User: The target is DNA-binding protein inhibitor Id-2-related protein, from Gammaproteobacteria.

Target sequence: MKFNQEHIAELNLLLQFDLSSAATGIKVHNEAAEDVRNAVARLFAKGLCTKTDGGYLTDEGIEVAEHAEKVLRVLSA

Starting nanobody, numbered sequentially: QVQLQESGGGLVQAGGSLRLSCAASGIIIDKKVVAWYRQTPGKQRERIAIISILGKPDYVDSVKGRFTISRDDAKNTMYLQMNSLIPEDTAVYYCNLVIVVNGKAVEFWGRGTQVTVSS

Computed backbone of the complex, before any changes:
């Protein structure tokens, strides 16, 4: 198995959340690209964020975003 | 055809407990995201508890420590245990199942069950 374009869009959205602050979330506006809107809705559907347009990460969303950040950091070195 | 059916609602005294059940048919809930929502008149429906794709529960602050979401995959049923109920918990409670089809989230809803907490 390998990452597809939908996985990459979800990973990039997870990286937009500020993992150092529980008070900061995101909002994907209705005018955003369709692939971005669908990606955030998939994160919500998977229980990783709190609203269909973003909101905050759930506890599991934080854990997954931390793993995504580590992967990106290593691959970017 | 996917159907979700809630049960276990009713009238309860403040400080009491209720257990809501949601039986699914037409779909297997195992390894799917399940959630409970509630709605008071004139307000938007609020997700109060969820079991994520990896099986970890999460709750809004207003119910954390008092409510417990769970599932019995063999019975294809999800549950909401509600303890230490207060009048502010009075609402219609909905179970929710979400799947991803062709890259889009698709939600299924129950009809709702009324919970009324008297003081």
């Amino acid at each position: 198995m390998k990452f597809n374009q939908e996985h990459i869009a979800e990973l990039n959205l997870l990286l937009q959340f500020d993992l150092s602050s529980a008070a900061t979330g995101i909002k994907v506006h209705n005018e955003a690209a369709e692939d971005v809107r669908n990606a955030v809705a998939r994160l919500f559907a998977k229980g990783l964020c709190t609203k269909t347009d973003g909101g905050y990460l759930t506890d599991e969303g934080i854990e997954v975003a931390e793993h995504a950040e580590k992967v990106l950091r290593v691959l970017s070195a | 055809q996917v159907q979700l059916q809630e049960s276990g609602g009713g009238l309860v005294q403040a400080g009491g407990s209720l257990r809501l059940s949601c039986a699914a048919s037409g779909i297997i809930i195992d390894k799917k995201v399940v959630a409970w929502y509630r709605q008071t008149p004139g307000k938007q429906r609020e997700r109060i508890a969820i079991i994520s794709i990896l099986g970890k529960p999460d709750y809004v602050d207003s119910v954390k420590g008092r409510f417990t979401i769970s599932r019995d995959d063999a019975k294809n049923t999800m549950y909401l245990q509600m303890n230490s109920l207060i009048p502010e918990d009075t609402a219609v409670y909905y179970c929710n199942l979400v799947i991803v089809v062709n890259g889009k989230a698709v939600e299924f809803w129950g009809r709702g069950t009324q919970v009324t907490v008297s003081s």

All structures and binding effects here are computed, not measured.

What does I53→N/D58→Y in the binder's CDR2 do?

Expert: The modelled interaction gets weaker, so the starting nanobody remains the running best. Originally, binder I53 rests against target K46, their backbones hydrogen-bonded, while binder D58 meets target T58 near the like-charged D59. The new design cannot be placed reliably, leaving its contacts unknown.

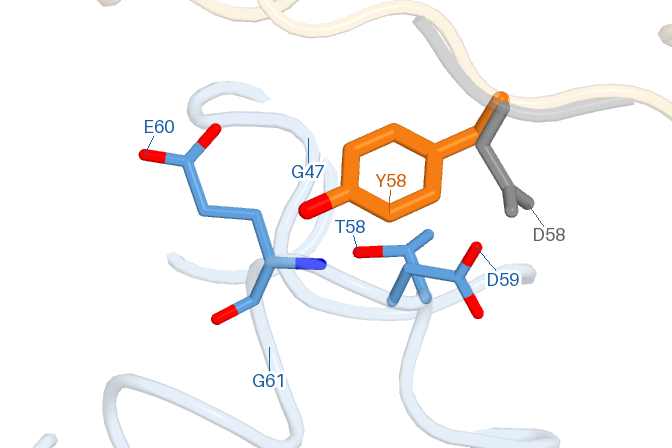
D58→Y overlaid on the earlier pose, with the old side chain gray, the new one orange, and target residues including T58 and D59 blue. Each close-up shows one of several predicted models, with close polar atoms joined by dashes; the text goes by what most predictions agree on, which may be fewer bonds.

User: What about I50→F/K56→R in CDR2?

Expert: This pair strengthens the modelled interaction and becomes the running best. Binder I50 only grazed target G47, whereas the larger ring lies against target G47 and T58. Arginine keeps lysine's contact with target E60 and adds a salt bridge to target E63. Either replacement could be responsible.

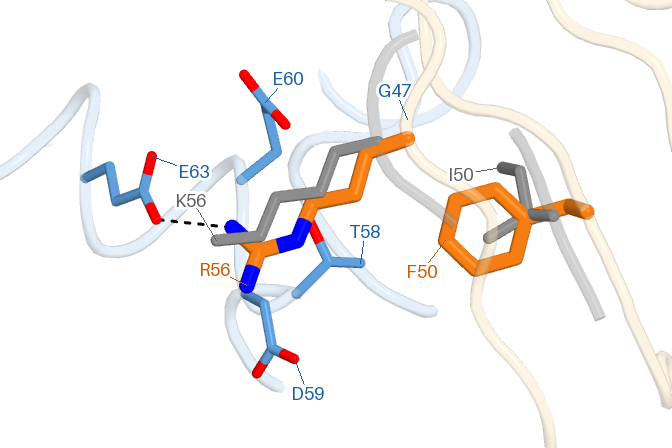
I50→F/K56→R beside target G47, T58, E60 and E63.

User: And S52→G/R56→A/V100→D, across CDR2 and CDR3?

Expert: The predicted interaction weakens, and the running best stands. No dependable pose emerges, but the replacements remove side chains that met target E60, E63 and R42. Alanine cannot form arginine's salt bridge, which is one possible cost.

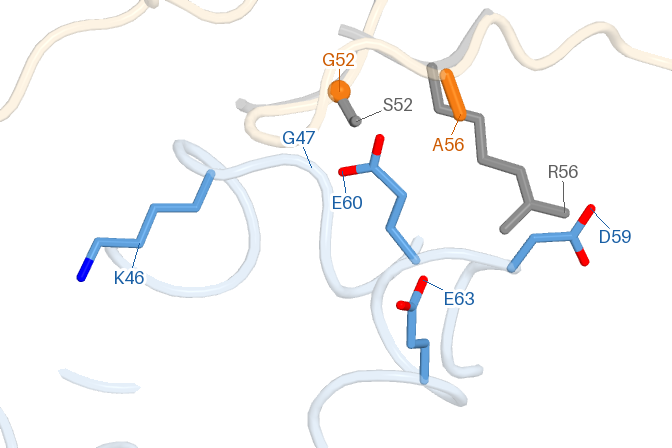
S52→G/R56→A near target E60 and E63.

User: How does I99→F in CDR3 fare?

Expert: The modelled interaction gets much stronger, and F99 is carried forward. The contacts do not explain why: either side chain only brushes target A45, and binder K104 loses a salt bridge to target E34.

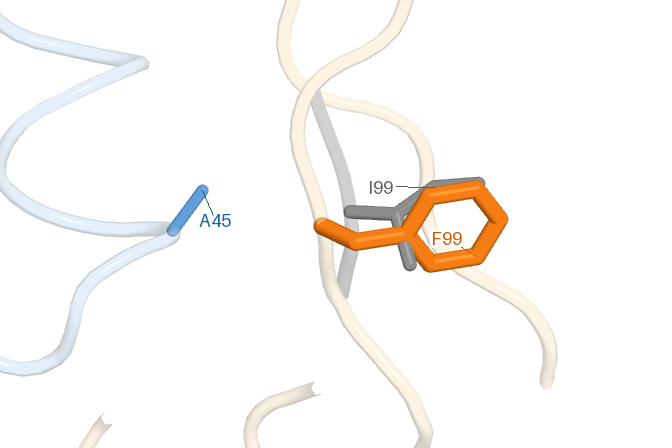
I99→F beside target A45.

User: What happens with S52→G alone?

Expert: A stronger modelled interaction makes this the running best. Serine's hydrogen bond to target E60 disappears, as does the backbone bond between binder I53 and target K46. Instead, the backbones of binder I53, L54 and G55 bond to target E60. Glycine probably gives the loop room to settle around that carboxylate.

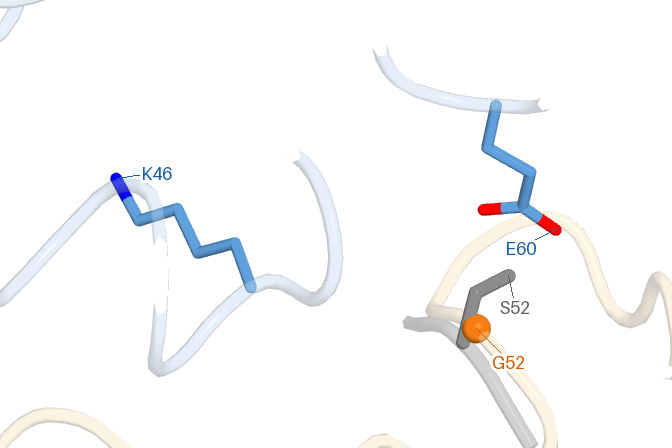
S52→G with target K46 and E60.

User: And L54→M in the same loop?

Expert: The predicted interaction is essentially unchanged, so leucine stays. Methionine preserves the backbone bond and packing with target E60 and also reaches target E63, to no evident benefit.

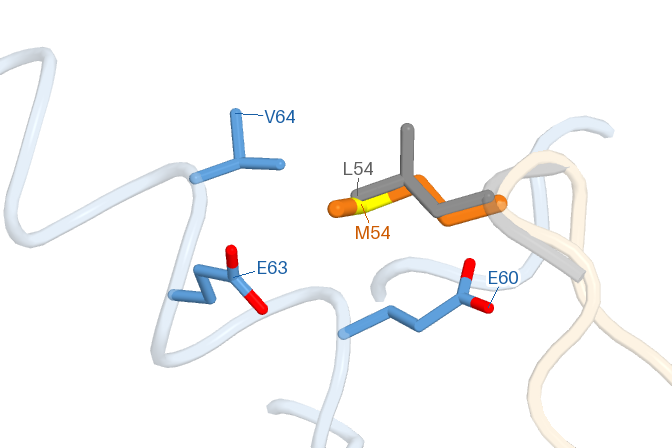
L54→M near target E60, E63 and V64.

User: What does G52→Y/A105→L do, in CDR2 and CDR3?

Expert: It greatly weakens the modelled interaction, and neither replacement is kept. Tyrosine meets target G47, L48 and E60, while leucine extends from target A41 to F44 and A45. Binder R56 gains a salt bridge to target E60, but binder I53 and L54 lose their backbone bonds to it, which may outweigh the additions.

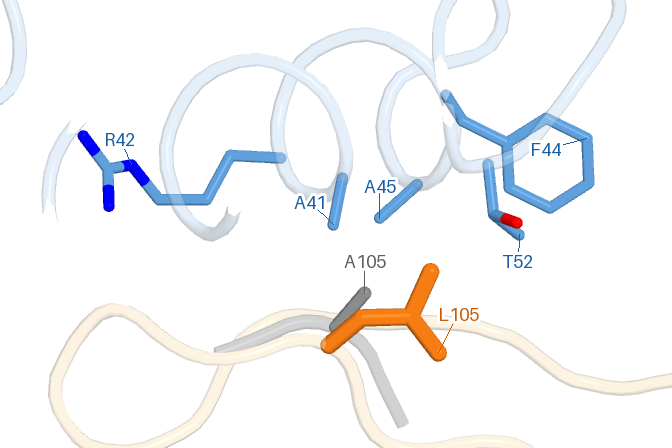
A105→L among target A41, F44 and A45.

User: How about I53→L/L54→M/E107→F?

Expert: The modelled interaction grows stronger, and all three enter the running best. Binder L53 retains isoleucine's contacts, and M54 adds target E63. In CDR3, F107 sits against target F44, which glutamate scarcely reached, and binder framework residue R47 meets that ring too. Aromatic packing plausibly helps, though this design does not isolate it.

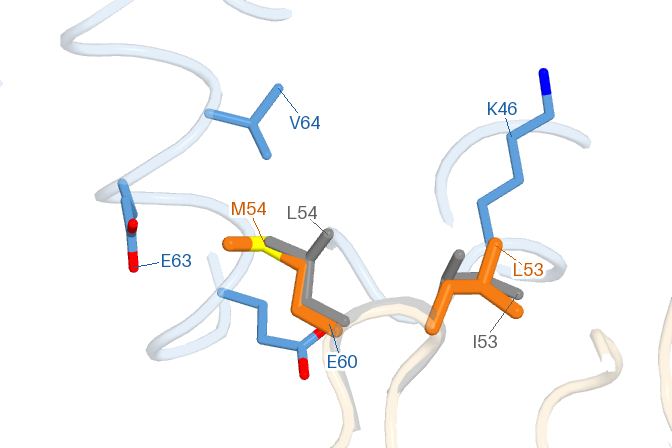
I53→L/L54→M beside target K46, E60 and E63.

User: What about V33→L/R56→N, in CDR1 and CDR2?

Expert: The predicted interaction is weaker, so both are dropped. Either residue at binder position 33 touches target K46. Asparagine hydrogen-bonds to target E60 but, being short and neutral, loses arginine's salt bridge to target E63 and its bond to the D59 backbone. That seems the likelier cost.

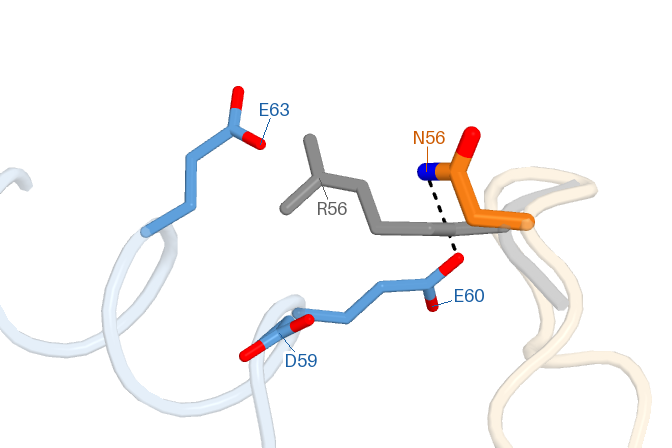
R56→N with target D59, E60 and E63.

User: And F107→H?

Expert: The modelled interaction becomes much weaker, and phenylalanine stays. Histidine hardly reaches target F44, although binder R47 gains a bond to the target C49 backbone. The smaller, more polar ring appears to be a poor partner for this hydrophobic spot.

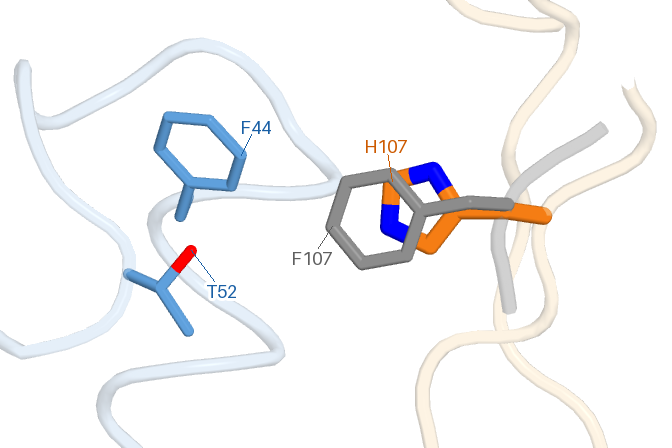
F107→H near target F44 and T52.

User: What comes of D58→T/A105→L?

Expert: The result is a weaker modelled interaction, leaving the running best unchanged. Threonine removes a negative charge near target D59 but makes no lasting contact. Leucine adds target F44 and T52 to its A41 contact, while binder G103 loses its backbone bond to target R42. The extra bulk may shift CDR3, but either replacement could be at fault.

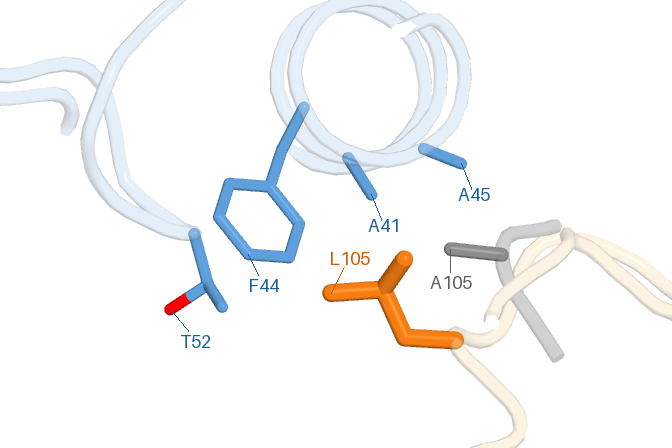
A105→L beside target A41, F44 and T52.

User: How does V100→A/A105→P/F107→Y in CDR3 compare?

Expert: It is set aside, with a much weaker predicted interaction. Alanine gives up most of valine's contact with target R42, proline spreads from target A41 to R42 and A45, and tyrosine still meets target F44. Binder R47 gains bonds to the target F44 and C49 backbones. Lost packing, proline's rigidity or the added hydroxyl could each contribute.

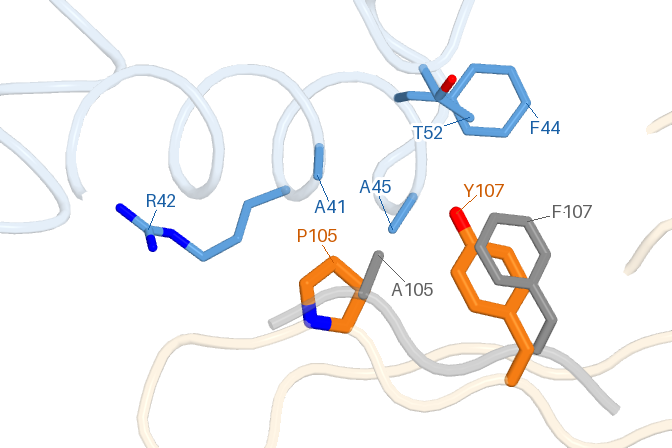
A105→P/F107→Y with target A41, R42, F44 and A45.

User: And G52→P/F107→L?

Expert: The modelled interaction weakens sharply, so the running best holds. Proline presses against target E60, while binder L53 loses its backbone bond there and M54 its packing. Leucine only skims target F44, and binder R47 no longer rests on that ring. Both patches seem to suffer.

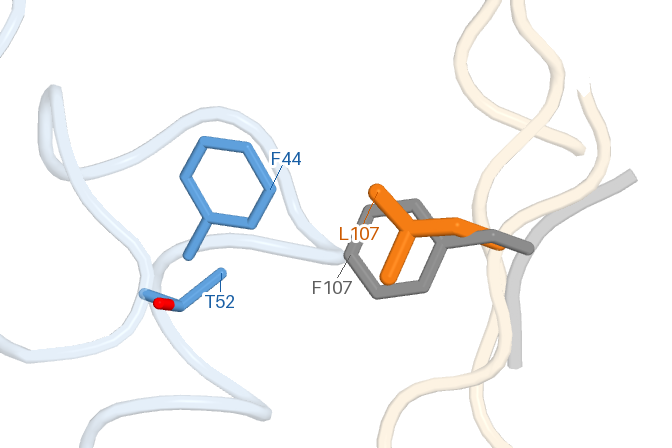
F107→L near target F44 and T52.

User: What does G52→H do by itself?

Expert: It makes the modelled interaction much weaker, and glycine is retained. Histidine lies against target E60, but binder L53 and M54 lose their backbone bonds to it, and M54 leaves target E63. New contacts, from binder R56 to target E60 and binder F107 to target T52, do not compensate. A side chain here probably crowds the loop.

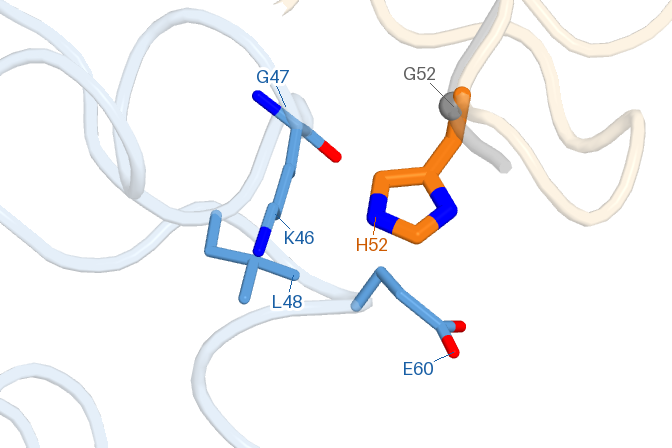
G52→H among target K46, G47, L48 and E60.

User: What about G103→H/A105→S in CDR3?

Expert: The predicted interaction gets weaker, and neither is adopted. Histidine keeps the backbone bond to target R42 and adds packing and a hydrogen bond with target E6. Serine, like alanine, meets target A41. These contacts do not account for the decline.

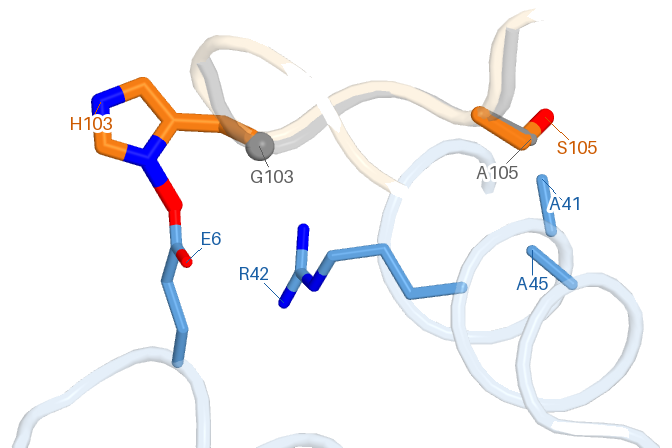
G103→H/A105→S beside target E6, A41 and R42.

User: And G52→N/M54→Y/R56→Y?

Expert: The modelled interaction is far weaker than in the running best, which stays. Asparagine hydrogen-bonds to target E60, but the backbone bonds from binder positions 53 through 56 vanish. Binder Y54 touches target E60 without reaching E63, and binder Y56 finds no stable partner. Dismantling this polar network likely explains the loss.

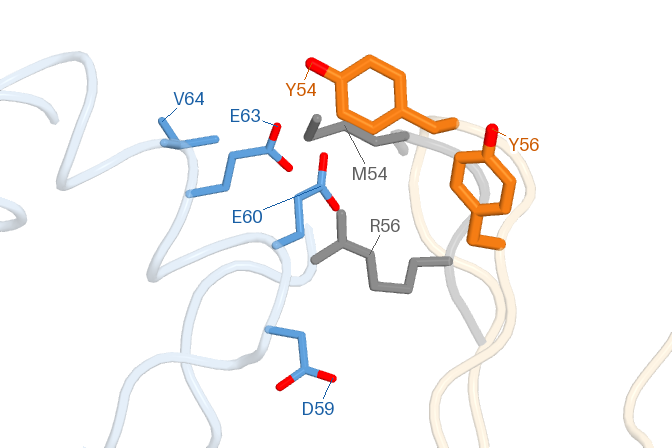
M54→Y/R56→Y near target D59, E60 and E63.

User: Which design is best overall?

Expert: The one carrying I50→F/S52→G/I53→L/L54→M/K56→R/I99→F/E107→F. Its interface is confidently predicted, and its modelled interaction is much stronger than the starting nanobody's.

Final sequence: QVQLQESGGGLVQAGGSLRLSCAASGIIIDKKVVAWYRQTPGKQRERIAFIGLMGRPDYVDSVKGRFTISRDDAKNTMYLQMNSLIPEDTAVYYCNLVFVVNGKAVFFWGRGTQVTVSS

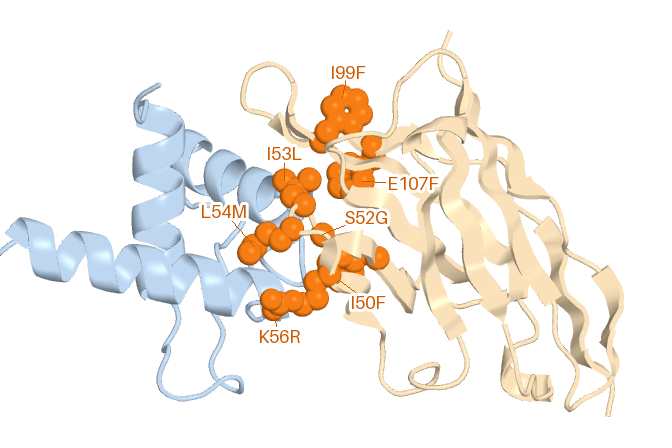
The final complex, with the target pale blue, the binder pale orange and side chains that differ from the start as orange spheres.

User: What does this target want from a binder?

Expert: The predictions favor a CDR2 whose backbone, at positions 53 through 56, hydrogen-bonds to target E60, with glycine at 52 leaving room and a long, positive R56 reaching target E63. They also favor binder F107 against target F44, and binder F99 for reasons the contacts leave open.

Nonpolar binder side chains support these patches: F50 on target G47 and T58, V33 and L53 on target K46, and V98, V100 and A105 along the target helix bearing A41, R42 and A45.

The predictions argue most clearly against adding a side chain at binder position 52 or putting histidine at 107. Replacing binder R56, V100 or A105 also looks unfavorable, though that evidence comes only from combined replacements. Extra packing appears a poor trade when it costs backbone hydrogen bonds.